# Designing a minibinder against a FeoA-like domain

The target was the ferrous iron transporter FeoA-like domain-containing protein from Chloroflexota.

Target sequence: MPSLSGLPTGGQGFVHTLRGGHGFCSRMANLGFTTGAAVTVVQNIGRGPMLVSVRGTLVALGRAEAAKVVVKTILDKVKG

Starting binder: QFIVKFEPEDAKVIRAILNAPKKSEKEREELKKRAERLVERNAKEGNDYVVDTYTFYGEPNGFGLSETVKKALQ

Co-folded model of the target and the binder:
């Protein structure tokens, strides 16, 4: 399963696991990044902060933070 | 720790900016002014990391990341 930072613009998935210390995980959960939450990458240009949508809320994440969000992707192609 | 939650009003501005290639030059300039006000408001509230986030490196709007954010992420 990829991290959120690896999803392209328009990529979709569900939060699987948060990697990091308790402070990071609590903060992310409060923003809506809880197991099973649907996430959409609004913008990822490959560098700098990326924009994601979770539970209708727009959130900007640095690449290090996005790399700590493990997602189960919604494949946007048939069987693969 | 680069984590910013956008208020719904601000999120609408940001999404509009990301769609700017489909808008006229007048519309893009209007959106730029709204984005600048958004950045300015957050700076007055002491949300420095939010200010840096609003100046993100986005195409084709021409918005860039602040020097501080670029340095921290490179």
């Amino acid at each position: 399963m990829p991290s959120l930072s690896g999803l392209p613009t328009g990529g979709q998935g569900f939060v699987h696991t948060l990697r990091g210390g308790h402070g990071f995980c609590s903060r992310m959960a409060n923003l809506g990044f809880t197991t099973g939450a649907a996430v959409t990458v609004v913008q990822n240009i490959g560098r700098g902060p990326m924009l994601v949508s979770v539970r209708g809320t727009l959130v900007a994440l640095g690449r290090a933070e996005a790399a700590k969000v493990v997602v189960k992707t919604i494949l946007d192609k048939v069987k693969g | 720790q680069f984590i910013v939650k956008f208020e719904p009003e601000d999120a609408k501005v940001i999404r509009a900016i990301l769609n700017a290639p489909k808008k006229s030059e007048k519309e893009r300039e209007e959106l730029k002014k709204r984005a600048e006000r958004l950045v300015e408001r957050n700076a007055k509230e002491g949300n420095d990391y939010v200010v840096d986030t609003y100046t993100f490196y986005g195409e084709p709007n021409g918005f860039g990341l602040s020097e501080t954010v670029k340095k921290a992420l490179q």

All structures and changes in binding described here were predicted by computation, and none was confirmed by measurement.

## 1. Q1→N and V69→I

The binder's Q1 made a backbone hydrogen bond to target E65, while V69, in its fourth helix, had no steady target contact. Judged against the parent sequence (the best design so far, here the starting binder), the swaps conferred essentially no change in predicted binding. N1 only grazed E65, and I69 made no lasting contact. Both swaps preserved side-chain chemistry, which may explain the indifference. Neither was kept.

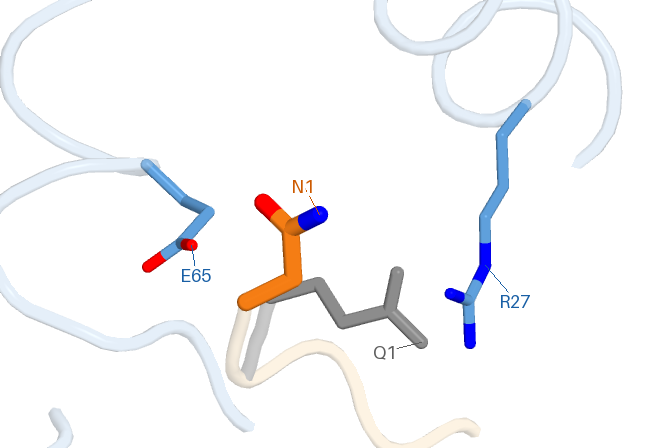
Q1→N beside target R27 and E65, with the old side chain gray, the new one orange and target residues blue. These views use one predicted model apiece and draw its polar contacts as dashes; a bond that most other predictions lack is treated as absent in the text.

## 2. I3→V and F6→L

On the binder's first strand, I3 lay against target F24, R27, M28, L61 and E65. Just past the strand, F6 rested on target L58 and A60 and shared a backbone hydrogen bond with L58. Once both swaps were made, the binder was predicted to grip far more loosely than the parent sequence. No reliable bound arrangement emerged. Smaller side chains may have underfilled these largely hydrophobic sites, though this variant could not apportion the loss. Both swaps were dropped.

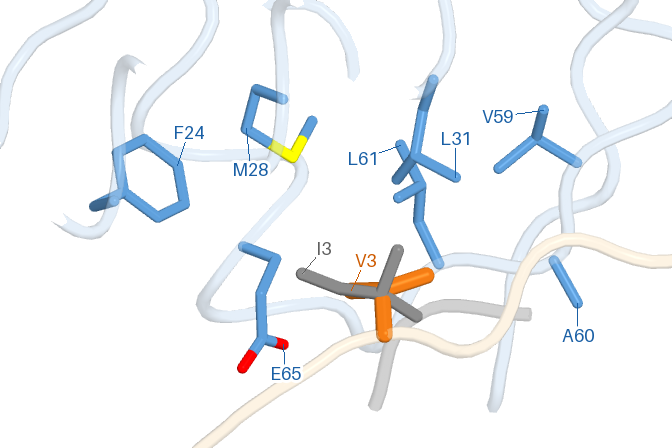
I3→V among target F24, M28, L31, L61 and E65.

## 3. K5→D

The binder's K5, on the same strand, lay across target L31 and T57. With aspartate in place, the binder appeared in the model to fall far short of the parent sequence, and the swap was discarded. Its position on the target became uncertain. Lysine's long hydrocarbon stem can cover a leucine, which a short, charged aspartate probably could not do.

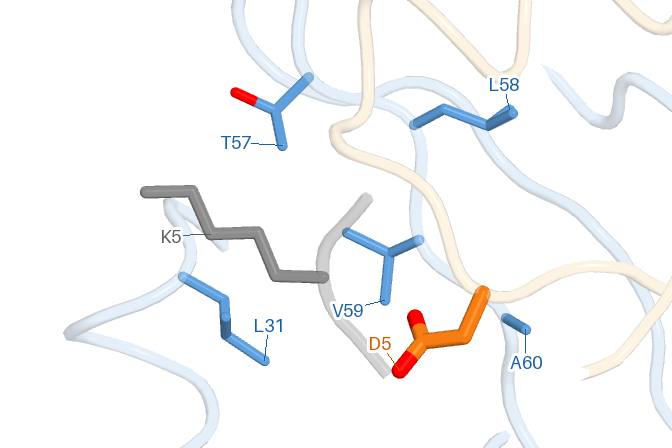
K5→D near target L31 and T57, with the variant laid onto the earlier design's pose.

## 4. Q1→S

This swap replaced the binder's terminal glutamine, whose backbone bonded to target E65. Judged against the parent sequence, it conferred improved predicted binding. S1 nestled against E65, and binder F56 gained contact with target P49. A very small residue may have let the binder settle more closely, an effect the milder shortening to asparagine had apparently not achieved. This variant became the parent sequence.

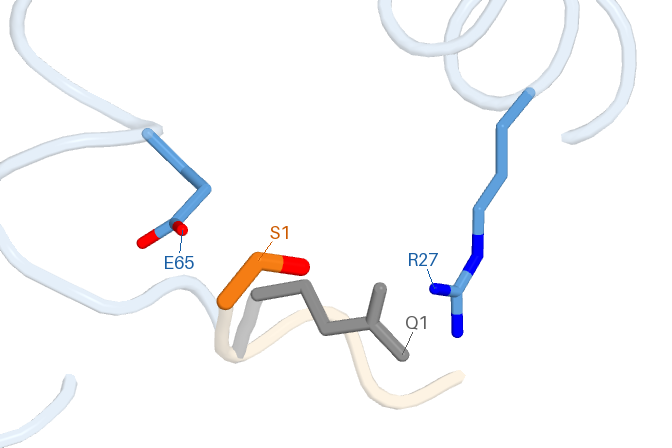
Q1→S beside target R27 and E65.

## 5. F6→V and A11→M

The binder's F6 covered target L58 and A60, and A11, in its first helix, also touched L58. Once these swaps were made, the computed grip was much looser than that of the parent sequence. The model found no convincing placement. Valine may have left a gap, or methionine may have crowded L58, but the two effects could not be separated. Neither swap was retained.

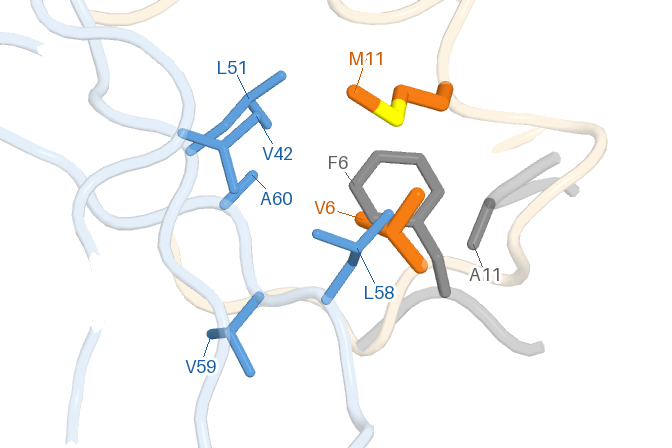
F6→V and A11→M near target V42, L51, L58, V59 and A60.

## 6. K5→A

Here the binder lysine that contacted target L31 and T57 was cut back to a methyl group. With alanine in place, the binder was predicted to underperform the parent sequence by a wide margin, so K5 stayed. No dependable complex was obtained. Because neutral alanine fared as poorly as aspartate, the likely problem in both was the loss of lysine's reach or positive charge.

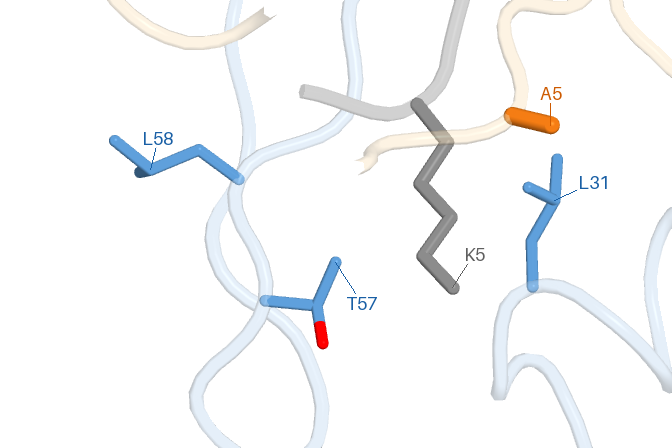
K5→A near target L31, T57 and L58.

## 7. F6→L

The binder's F6, which rested on target L58 and A60, was now changed alone. Judged against the parent sequence, leucine conferred sharply diminished predicted binding and was rejected. The binder had no well-defined place on the target. Hydrophobicity alone seemed insufficient, perhaps because the site suited a broad, flat ring. This swap could have accounted for the loss in variant 2, leaving the effect of I3→V unknown.

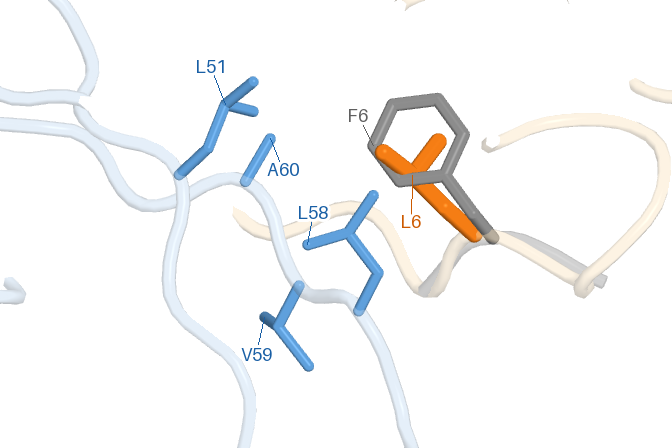
F6→L beside target L51, L58, V59 and A60.

## 8. R15→A

The binder's R15, in the first helix, only brushed target V42, S53 and L58, although it had hydrogen-bonded to S53 in the starting design. Once it became alanine, the binder was expected to hold far more loosely than the parent sequence. No trustworthy binding mode remained. Such light contacts did not explain so large a loss, though the arginine may have sheltered the interface edge or supported the binder's fold. R15 was retained.

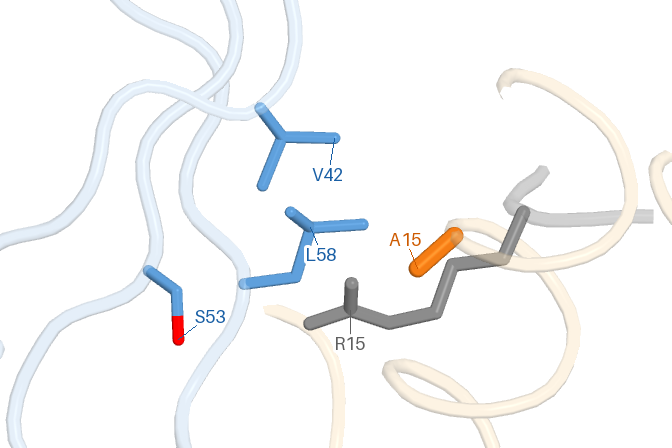
R15→A near target V42, S53 and L58.

## 9. R15→S and L18→E

These swaps replaced the binder's R15, in faint contact with target V42, S53 and L58, and its L18, which leaned on target Q43. With both in place, the binder appeared computationally to trail the parent sequence badly, and both were dropped. The model could not place it with confidence. Losing the arginine might have been enough, as in variant 8, so the cost of a charge at position 18 remained unknown.

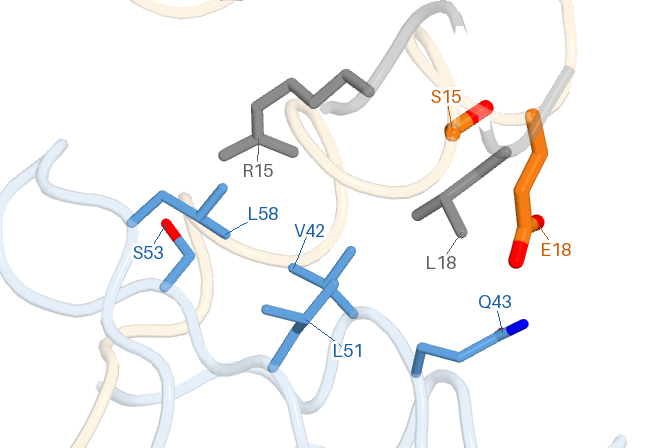
R15→S and L18→E near target V42, Q43, L51, S53 and L58, with the variant laid onto the earlier design's pose.

## 10. F2→L and I3→Y

The binder's F2 touched target P49 and G62, and its backbone hydrogen-bonded to G62 and E65. Binder I3 sat among target F24, R27, M28, L61 and E65, with a backbone bond to R27. Judged against the parent sequence, the pair conferred diminished predicted binding.

L2 kept the G62 bond and lay against E65, but left P49. Y3 touched target R27, L31 and L61 while losing F24, M28, E65 and the R27 bond. Tyrosine may have been too bulky to sit where isoleucine had, although neither swap was tested alone. The parent sequence was unchanged.

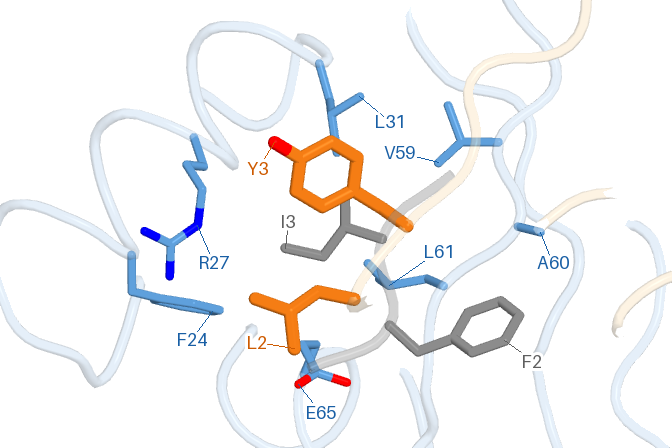
F2→L and I3→Y near target F24, R27, L31, L61 and E65.

## 11. P60→E

The binder's P60, in its third helix, made no steady contact with the target. Once it became glutamate, the binder was predicted to grip far more tightly than the parent sequence. E60 lay against target I45 and formed a salt bridge with target R47. The longer side chain probably helped by reaching this loop, and removing proline may also have eased the helix. How much the charge itself mattered was unclear. The swap was carried forward.

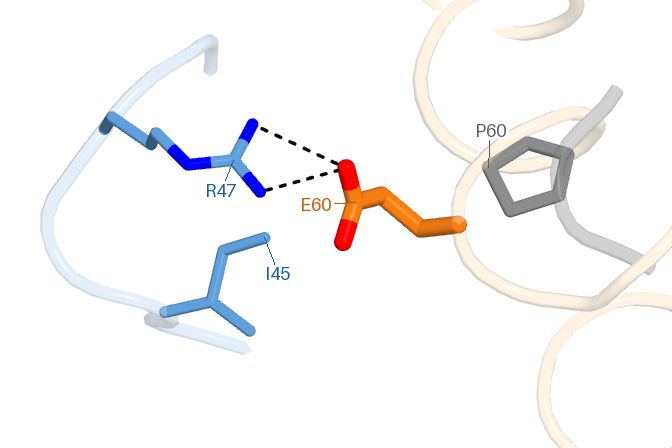
P60→E beside target I45 and R47.

## 12. T53→E

Also in the third helix, the binder's T53 lightly touched target P49, L51 and A60. With glutamate in place, the modelled binder greatly underperformed the parent sequence. E53 had no steady target contact. Binder L18 lost target Q43 and L51, and binder F56 lost target I45. A larger, charged residue was probably hard to accommodate beside this nonpolar surface and shifted the binder. The swap was discarded.

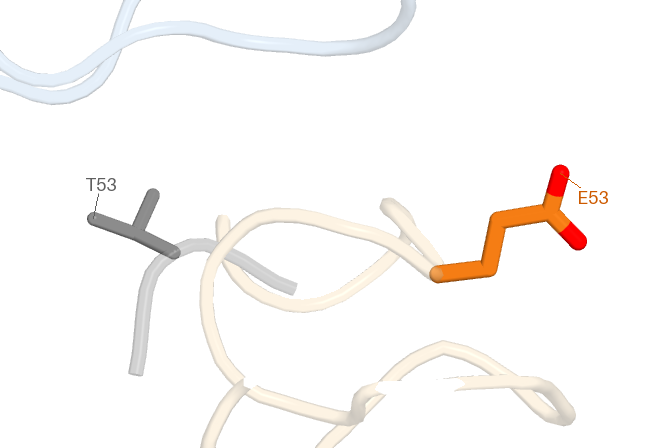
T53→E, with the old binder laid onto the new pose and no target residue close enough to be drawn.

## 13. I14→S and F56→S

The binder's I14 rested on target L58, while its F56 spread over the target loop at I45, R47, G48 and P49. Judged against the parent sequence, the two serines conferred much weaker predicted binding and were not kept. No credible docked structure resulted. Small polar groups presumably could not replace the hydrophobic cover, though either swap or both could have been responsible.

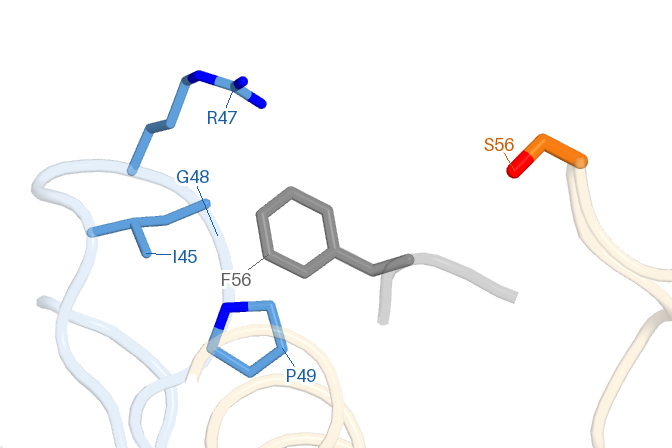
F56→S near target I45, R47, G48 and P49, with the variant laid onto the earlier design's pose.

## 14. Y57→P

The binder's Y57 lay against target Q43, P49 and L51 and hydrogen-bonded to the P49 backbone. Once proline replaced it, the expected grip was far looser than that of the parent sequence. P57 made no lasting target contact. Binder L18 lost target L51, and binder F56 lost target I45 and R47, although binder S1 gained a hydrogen bond to target E65. Proline removed both ring and hydroxyl and probably distorted the third helix. Y57 stayed.

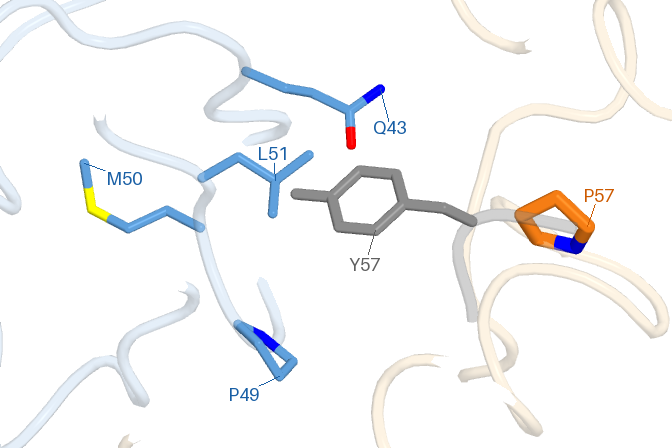
Y57→P beside target Q43, P49, M50 and L51.

## 15. V4→Y

The binder's V4 paired with the target strand through a backbone hydrogen bond to A60. With tyrosine in place, the binder was predicted to bind much less well than the parent sequence, and the swap was rejected. Y4 kept that bond, so the contacts did not explain the loss. The large ring may have disturbed the binder's own packing.

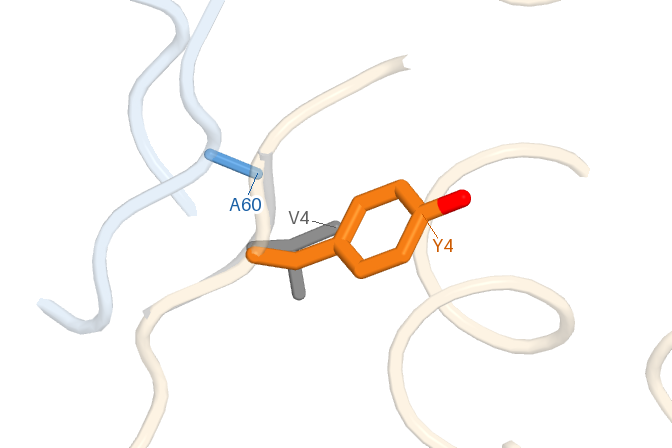
V4→Y beside target A60.

## 16. F6→A

This swap removed the ring of binder F6, which covered target L58 and A60 while its backbone bonded to L58. Judged against the parent sequence, it conferred greatly diminished predicted binding and was dropped.

A6 kept the bond and the L58 contact but lost A60. Binder F2 left target P49 and G62, while binder Y49 gained target P49 and A60 and binder I3 gained target L31. As with leucine, the likely cost was the missing aromatic surface, for which these shifts did not compensate.

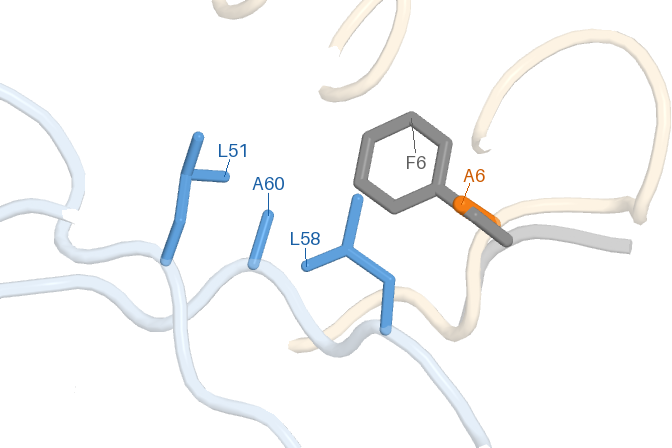
F6→A beside target L51, L58 and A60.

## 17. F2→N and E60→Q

The binder's F2 touched target P49 and G62, with backbone bonds to G62 and E65. Its E60 lay against target I45 and formed a salt bridge with R47. Once both swaps were made, the binder was predicted to grip more tightly than the parent sequence.

N2 kept only the G62 backbone bond, and Q60 kept I45 without the salt bridge. Binder Y49 gained target P49 and A60, and binder R15 settled against target L58. Removing the ring at position 2 may have made room for Y49, but neither swap could be credited alone. The salt bridge appeared dispensable in this combination, and both swaps were kept.

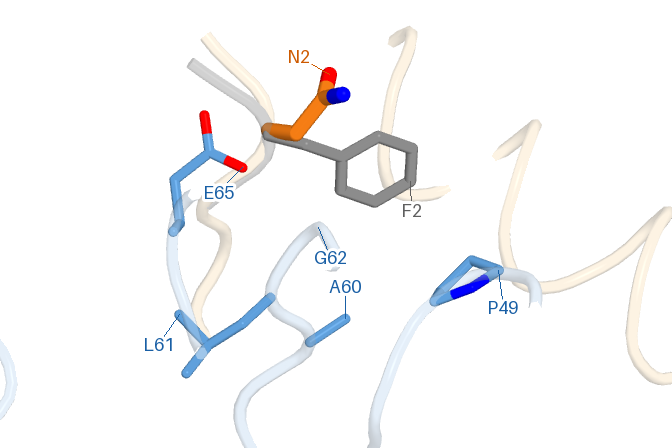
F2→N beside target P49, A60, L61, G62 and E65.

## What the predictions favored

Variant 17 was the best overall, with far stronger predicted binding than the starting binder and a confidently modelled interface. Its net changes were Q1→S, F2→N and P60→Q.

Final binder: SNIVKFEPEDAKVIRAILNAPKKSEKEREELKKRAERLVERNAKEGNDYVVDTYTFYGEQNGFGLSETVKKALQ

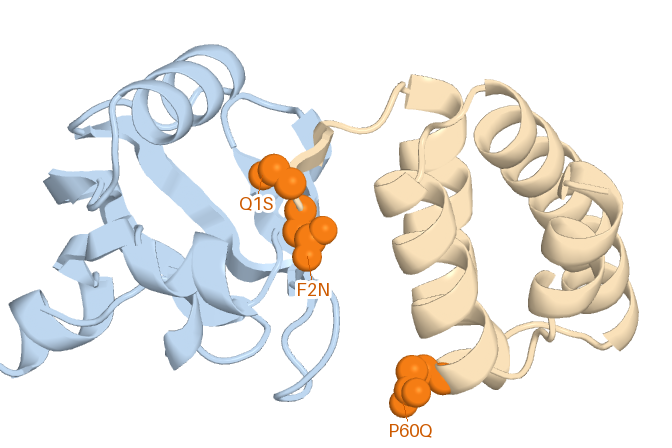
The final complex, with the target pale blue, the binder pale orange and side chains that differ from the start shown as orange spheres.

The predictions favored a short binder strand paired with the target, with backbone bonds from binder positions 2, 4 and 6 to target G62, A60 and L58. Along it, they favored a compact valine at 4, a long lysine at 5 across target L31, T57 and V59, and phenylalanine at 6 over target L51 and L58 to A60. Isoleucine at 3 filled the site around target F24, M28 and L61, though it was never changed alone. A small serine suited position 1, and position 2 did not need a ring.

The binder's helices supplied the rest. A11, I14 and R15 surrounded target L58, and L18 met target Q43 and L51. The binder's aromatic Y49, F56 and Y57 gathered around target P49, with both tyrosines bonding to the target backbone. At binder position 60, the predictions favored a long polar side chain, glutamate or glutamine, reaching target I45.

They disfavored shortening binder K5, F6 or R15, adding bulk at position 4, placing glutamate at 53, and having proline at 57 or 60. Simultaneous changes left the individual needs of binder positions 11, 14, 18 and 56 unresolved, but the best predicted designs kept all four nonpolar.